Nanobody swaps against a Bernalvirus helix-turn-helix protein

The binder covers a surface of the Bernalvirus helix-turn-helix DNA binding protein formed by helices and the short loops beside them. One helix presents glutamates and arginines and ends in an alanine, while neighboring stretches supply nonpolar and aromatic side chains, along with more acidic ones. The binder is a nanobody, and it meets this surface mainly through its three variable loops, CDR1, CDR2 and CDR3. However plausible, the structures and binding effects described here are computed predictions, not measurements.

Target sequence: MHGRYGGSRLASMQTTARMTTTPGTPPAARLVVRRGEVEERKARAGIRTDEELARMAGLHPTQISRVLSGHCDPGTKFVAGILYVFGPDAFEALFDVVDDNADAA

Starting binder: QVQLVESGGGMVQPGGSLRLSCAASGFTVSSNIMSWVRRAPGKGPEWVSTIFWSGGLTNYADSVKGRFTISRDNAKNTLYLQMNSLKPEDTALYYCAAWASSSRSFHWGQGTQVTVSS

The two are predicted to dock like this:
Amino acid sequence: MHGRYGGSRLASMQTTARMTTTPGTPPAARLVVRRGEVEERKARAGIRTDEELARMAGLHPTQISRVLSGHCDPGTKFVAGILYVFGPDAFEALFDVVDDNADAA
Amino acid sequence: QVQLVESGGGMVQPGGSLRLSCAASGFTVSSNIMSWVRRAPGKGPEWVSTIFWSGGLTNYADSVKGRFTISRDNAKNTLYLQMNSLKPEDTALYYCAAWASSSRSFHWGQGTQVTVSS
């Protein structure tokens, strides 16, 4: 039975998955957008509407509206477009990674 | 640690030109959104112009469009505002502003005064 992540105790034969490793639910990771952070940057940059942001980001207005309202997850084109406007260093400020399969906590 | 220092202000007659500079330290201007904001006497802050980190995307307030040009020199880590066809209503204290890297804090300089009068 292998120990926790963070060690260097990886077996060359990947452990016998039959019994020994915690078989846990695989992560169901997805990106979510921090809408409040997007709105703050829009205001400070003089971007007054989501339609204006969409044009600057090379995105369709419908896509921006649906993602920012939380009805759709951001895809790769959305992320790239937003970072093109606000800069690559803004990723951690504008997006979260969540795991739909995480237990409590 | 983040510092923004504006310069280039002064007195000028209507129709004249000035170029403002904003020297930045503690972060890279090419990796950030940078803006010019002005405060006229007795008024609140007014957004003037923004340059986005990539590609030369720029945006301007309607009141300055066609007269002002925002730019930057990445090698000098400096933001500029070229102001042409100046009007008395452009009289204000001009600040540059930026987000400093990923800190989410918005930083302002002390400003540089522009006065347009006969």

Numbering is sequential along each chain and follows no antibody scheme. At the start, the binder's W47, T50 and F52 gather around target A45, and its I33 rests on target F86. In CDR3, W99 lies across the target's E40, R41 and R44. Each mutant carries one swap and is compared with the working design, the best one so far.

L57K, in CDR2, is predicted to make little difference. The leucine rests against target M56, which the lysine only grazes. Elsewhere, binder S35 gains a hydrogen bond to the backbone of target R44, and binder R104 loses its salt bridge to target E37. Close packing at position 57 seems dispensable, but without a gain the leucine stays.

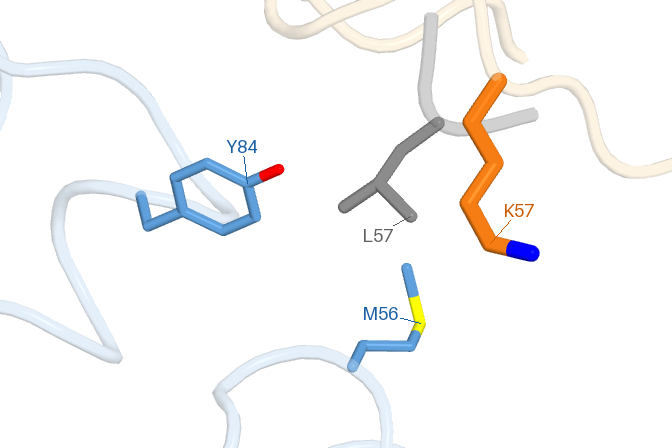
L57K beside target M56 and Y84, with the old side chain in gray, the new one in orange and target residues in blue. Throughout, dashed lines are the polar contacts of just the one model drawn; a bond that most other predictions lack is treated as absent in the text.

T50I, also in CDR2, is expected to hurt badly. The threonine sits against target A45 and hydrogen bonds to its backbone. Isoleucine is larger and has no hydroxyl, so it probably both crowds the site and forfeits that bond. The mutant cannot be placed reliably on the target, which leaves its contacts unknown.

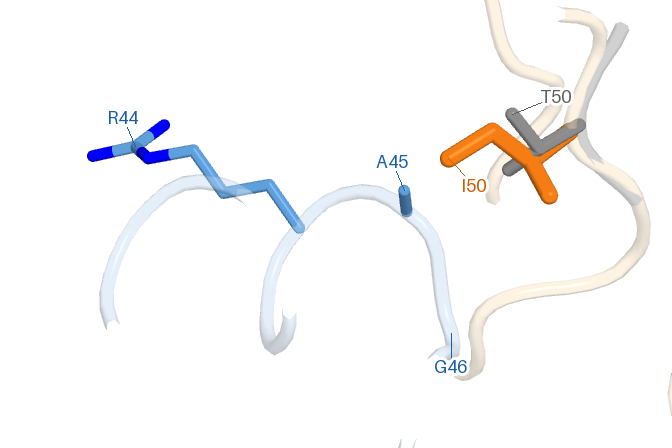
T50I laid onto the earlier design's pose, with target R44, A45 and G46.

With S35T in CDR1, the modelled interaction is about as strong as before. Serine only brushes target R44, and threonine brushes A45 as well, while binder R104 loses its salt bridge to target E37. The added methyl group appears to find little to grip, and the working design keeps serine.

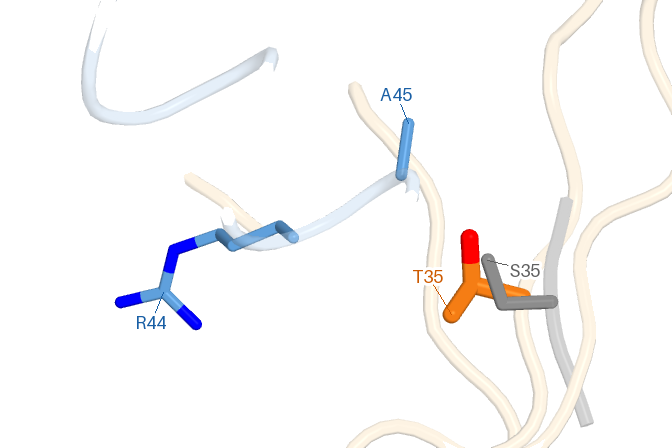
S35T near target R44 and A45.

W53R, in CDR2, is predicted to stabilize the complex. The tryptophan lies against target Y84, G87 and P88 and hydrogen bonds to the Y84 backbone. Arginine retains the P88 contact and forms a salt bridge with target D89, which suggests that matching this charge is worth more than the aromatic packing. CDR3 changes too: S103 gains a backbone hydrogen bond to target R41, and R104 settles against target E40 and is no longer close to the like charge of target R34. The swap enters the working design.

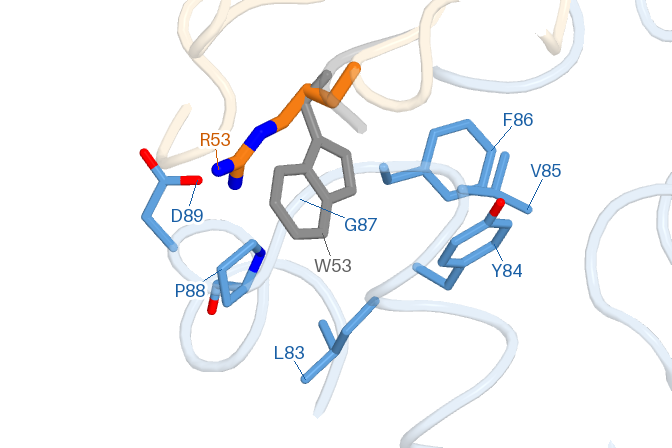
W53R with the target stretch from L83 to D89.

V29F, in CDR1, brings a large predicted loss. Neither side chain makes lasting contact with the target, yet binder S101 loses its hydrogen bond to the target's F86 backbone and its packing against A90, and binder R104 leaves target E40. The bulky ring may disturb the nanobody's own loop packing, with effects that reach CDR3.

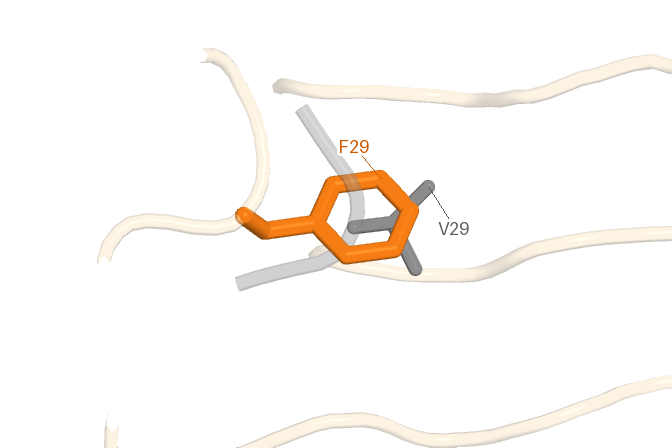
V29F, with no target residue near enough to draw.

R53D is predicted to destabilize the complex greatly. This CDR2 arginine touches target P88 and pairs with D89, whereas aspartate merely skims target F86 and G87. Reversing the charge removes the salt bridge and probably adds repulsion from D89. Binder L57 picks up target Y84, but in CDR3, S101 comes off target A90 and S103 loses its bond to target R41.

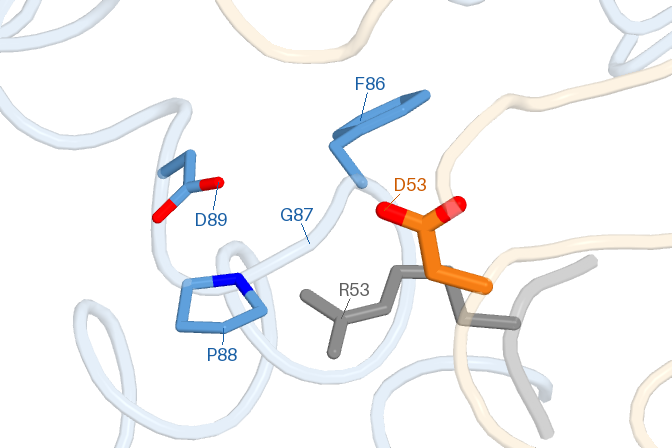
R53D beside target F86, G87, P88 and D89.

With S54P in CDR2, the modelled interaction gets much weaker. Serine both touches and hydrogen bonds to target Y84, while proline only touches it, and the binder shifts on the target. Binder S101 loses its hold on target F86 and A90, binder N59 leaves target M56, and binder R104 nears the like charge of target R34. New contacts with target R44 and A93 do not compensate. Proline's restricted backbone may bend the loop out of its useful shape.

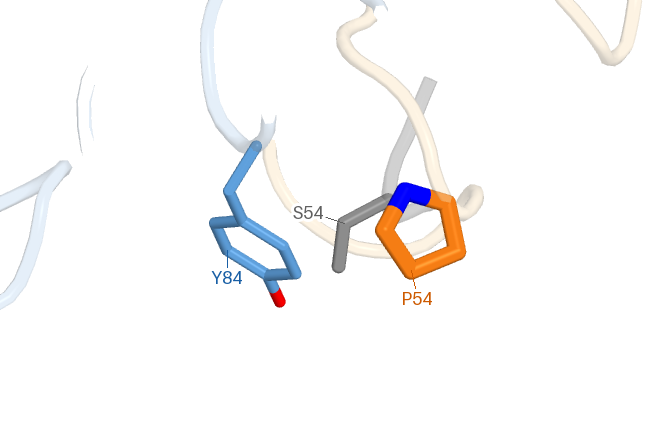
S54P next to target Y84.

A100G, in CDR3, is inferior by the score. Neither residue holds steadily to the target. Binder S103 loses its backbone hydrogen bond to target R41, although binder L57 gains contact with target Y84. Glycine allows more backbone freedom, so a looser CDR3 is a possible cause.

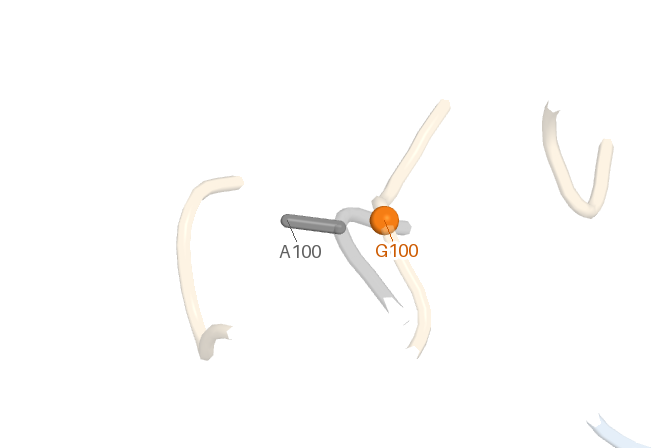
A100G, with no target residue within drawing range.

S31K, in CDR1, is expected to hurt. The lysine, like the serine, finds no lasting partner on the target. Packing is lost between binder N59 and target M56 and between binder R104 and target E40, but the contacts do not explain how the swap causes this.

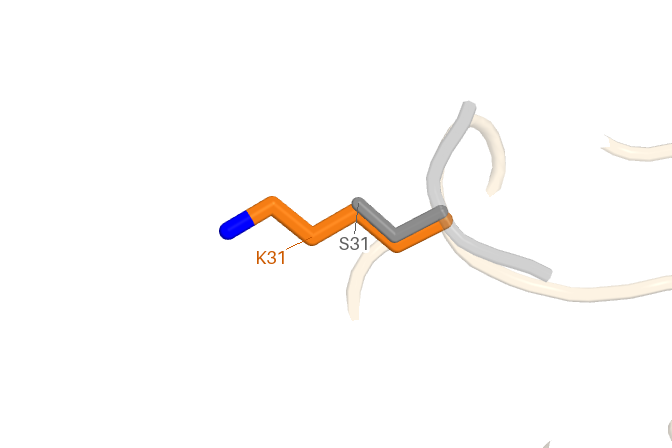
S31K, with no target residue close enough to show.

I33L, also in CDR1, is a predicted loss. Both isomers lie against target F86, but with leucine, binder S101 loses its contacts with the target's F86 backbone and A90. Binder R104 leaves target E40 and approaches target R34, while binder S35 gains a bond to the target's R44 backbone. Side-chain shape seems to matter here, perhaps because it affects how CDR3 sits.

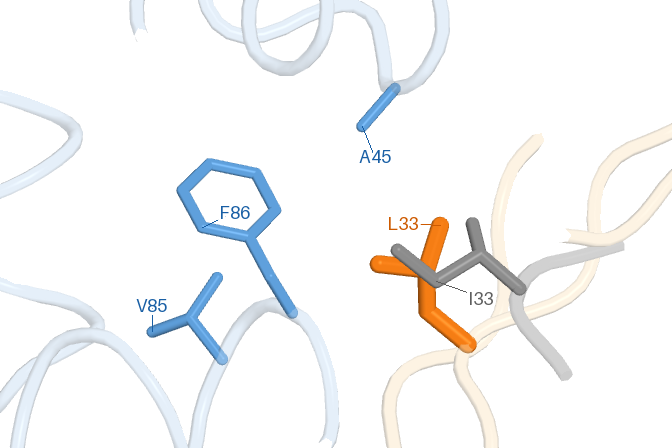
I33L among target A45, V85 and F86.

F106T, in CDR3, is expected to help greatly. The phenylalanine ring lies against target R44, and the threonine hydrogen bonds to that arginine instead. A small polar side chain apparently suits this spot better than a large aromatic one, even though binder S103 gives up its backbone bond to target R41. The working design now carries both W53R and F106T.

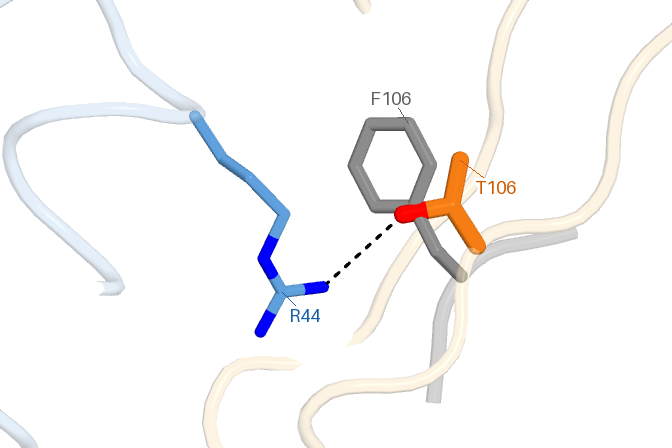
F106T next to target R44.

F52I, in CDR2, is far inferior by the score. Phenylalanine spans a nonpolar patch made of the target's A45, I47, M56 and V85, and isoleucine reaches only V85. Being hydrophobic is evidently not enough, and the breadth of the ring is probably what lets it cover the patch.

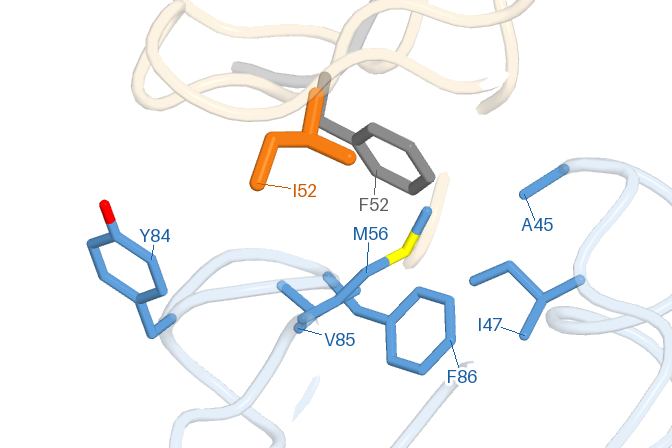
F52I with target A45, I47, M56, Y84, V85 and F86.

S54V, in CDR2, leaves the predicted stability essentially unchanged. Valine keeps the contact with target Y84 and drops serine's hydrogen bond to it. That bond therefore looks dispensable, which supports the idea that proline's cost comes from its effect on the backbone. Serine remains in the working design.

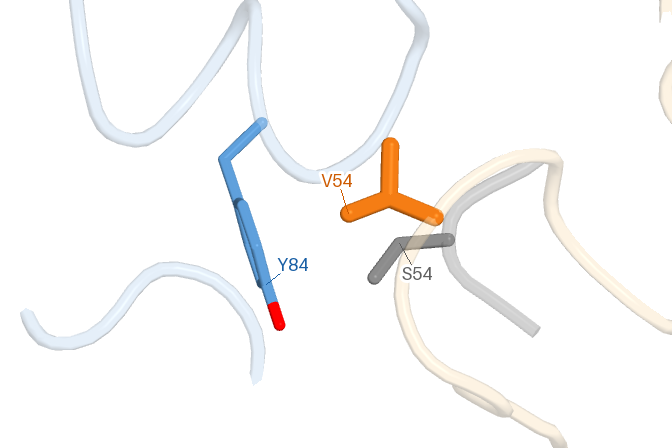
S54V beside target Y84.

S101L, in CDR3, is predicted to destabilize the complex severely. Serine fits against target F86 and A90 and hydrogen bonds to the F86 backbone. Leucine loses all of this, leaving only the bond from its own backbone to target R41. The site seems to need a hydroxyl on a side chain small enough to tuck in.

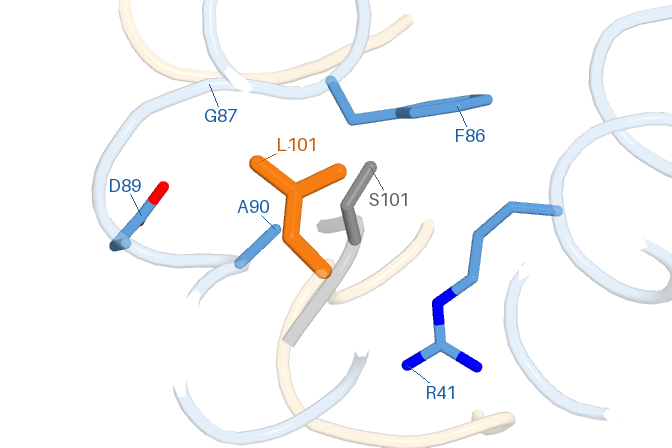
S101L with target R41, F86, G87, D89 and A90.

With I33W in CDR1, the modelled interaction gets far weaker. Isoleucine touches target F86, while tryptophan also reaches R41, R44 and A45 and bonds to the F86 backbone. However, binder W99 loses its packing against target R41 and A45, and binder R53 trades its salt bridge with target D89 for contact with P88. Binder S103 regains its bond to target R41. The new ring probably competes with W99 for space, so extra contacts at one position come at the expense of others.

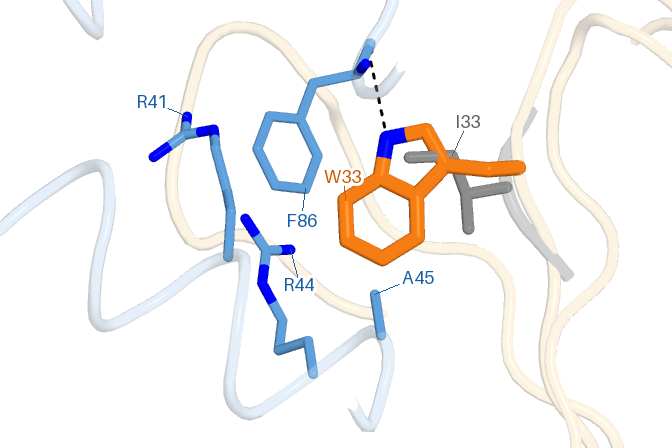
I33W among target R41, R44, A45 and F86.

T106D, in CDR3, is expected to hurt. Aspartate replaces threonine's hydrogen bond to target R44 with packing and a salt bridge. The loop also adjusts: the backbone bond of S103 moves from target R44 to R41, the backbone of R104 bonds to target R44, and W99 touches target F86. These contacts look favorable and do not explain the loss. One possibility is that stripping water from the carboxylate costs more than the ion pair returns.

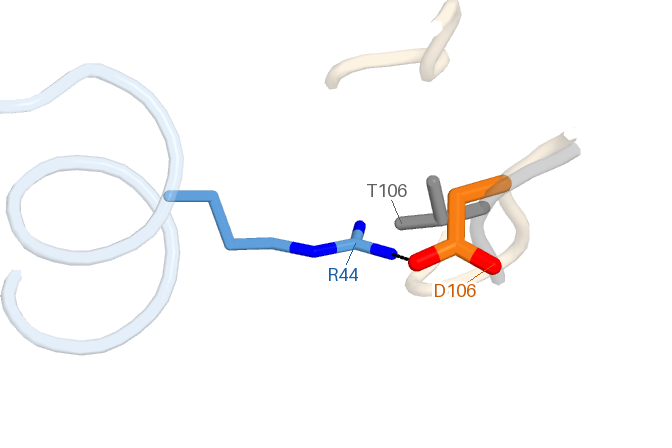
T106D beside target R44.

F52L, in CDR2, is a predicted loss. Where phenylalanine packs closely, leucine only grazes target A45, M56 and V85, and it misses I47. Other binder residues let go as well: I33 of target F86, L57 of target M56, and T50 of its bond to the target's A45 backbone. As with isoleucine, a smaller aliphatic group seems unable to replace the ring.

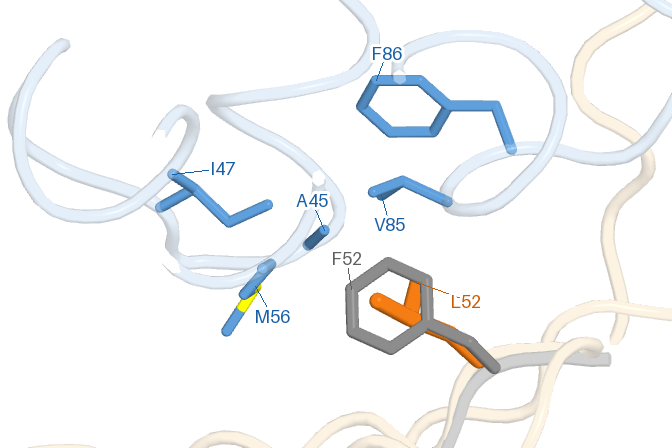
F52L with target A45, I47, M56, V85 and F86.

T50F, in CDR2, is far inferior by the score. No dependable bound arrangement emerges, so the new contacts cannot be read. Like isoleucine, phenylalanine adds bulk and lacks the hydroxyl, which suggests that threonine's close, hydrogen-bonded fit against target A45 is hard to replace with a larger nonpolar group.

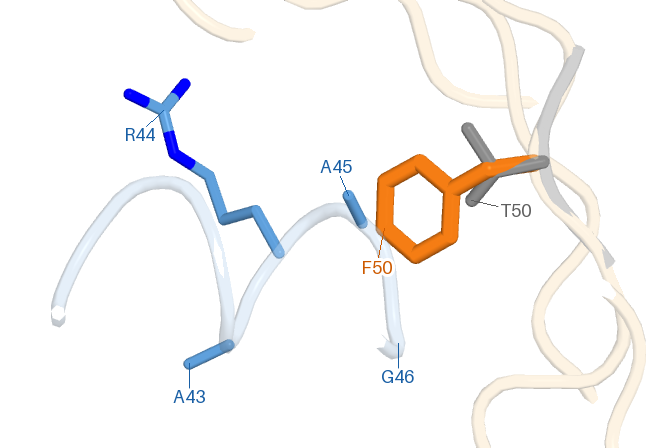
T50F laid onto the earlier design's pose, with target A43, R44, A45 and G46.

A100S, in CDR3, is expected to neither help nor hurt. Alanine lightly brushes target R44 and D89, and serine forms a hydrogen bond to D89. That bond may do little more than replace ones made with water. The alanine is kept.

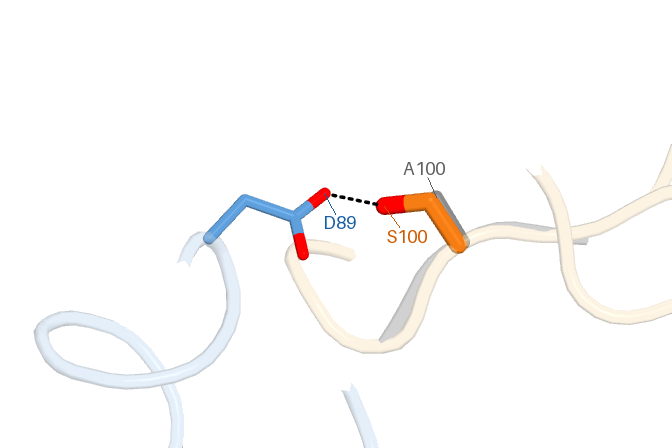
A100S near target D89.

The best design overall carries W53R and F106T, and it represents a large predicted gain over the start, with a confidently modelled interface.

Final binder: QVQLVESGGGMVQPGGSLRLSCAASGFTVSSNIMSWVRRAPGKGPEWVSTIFRSGGLTNYADSVKGRFTISRDNAKNTLYLQMNSLKPEDTALYYCAAWASSSRSTHWGQGTQVTVSS

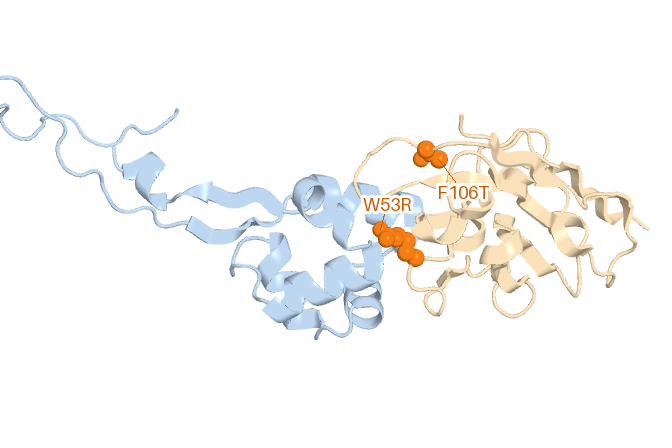
The whole final complex, with the target in pale blue, the binder in pale orange and the side chains from W53R and F106T as orange spheres.

The predictions favor a binder that covers the target's nonpolar patch and meets the surrounding charges selectively. On the binder, that means phenylalanine at 52 across target A45, I47, M56 and V85, and isoleucine at 33 against target F86. Small hydroxyl-bearing side chains at 50 and 101 bond to the target backbone at A45 and F86, respectively. Arginine at 53 pairs with target D89, and at 106 a neutral threonine suits target R44 better than either phenylalanine or aspartate. Binder W47, N59, D62, W99 and R104 also contribute contacts in the final model, as do the backbones of S103 and S105, though no swap tests them. There is some latitude for threonine at 35, valine at 54, lysine at 57 and serine at 100.

The same predictions argue against larger nonpolar side chains at binder positions 50 and 101, aliphatic replacements at 52, leucine or tryptophan at 33, and a negative charge at 53. They also disfavor proline at 54 and, even without direct target contact, phenylalanine at 29, lysine at 31 and glycine at 100, perhaps because these disturb the loops that present the binding residues.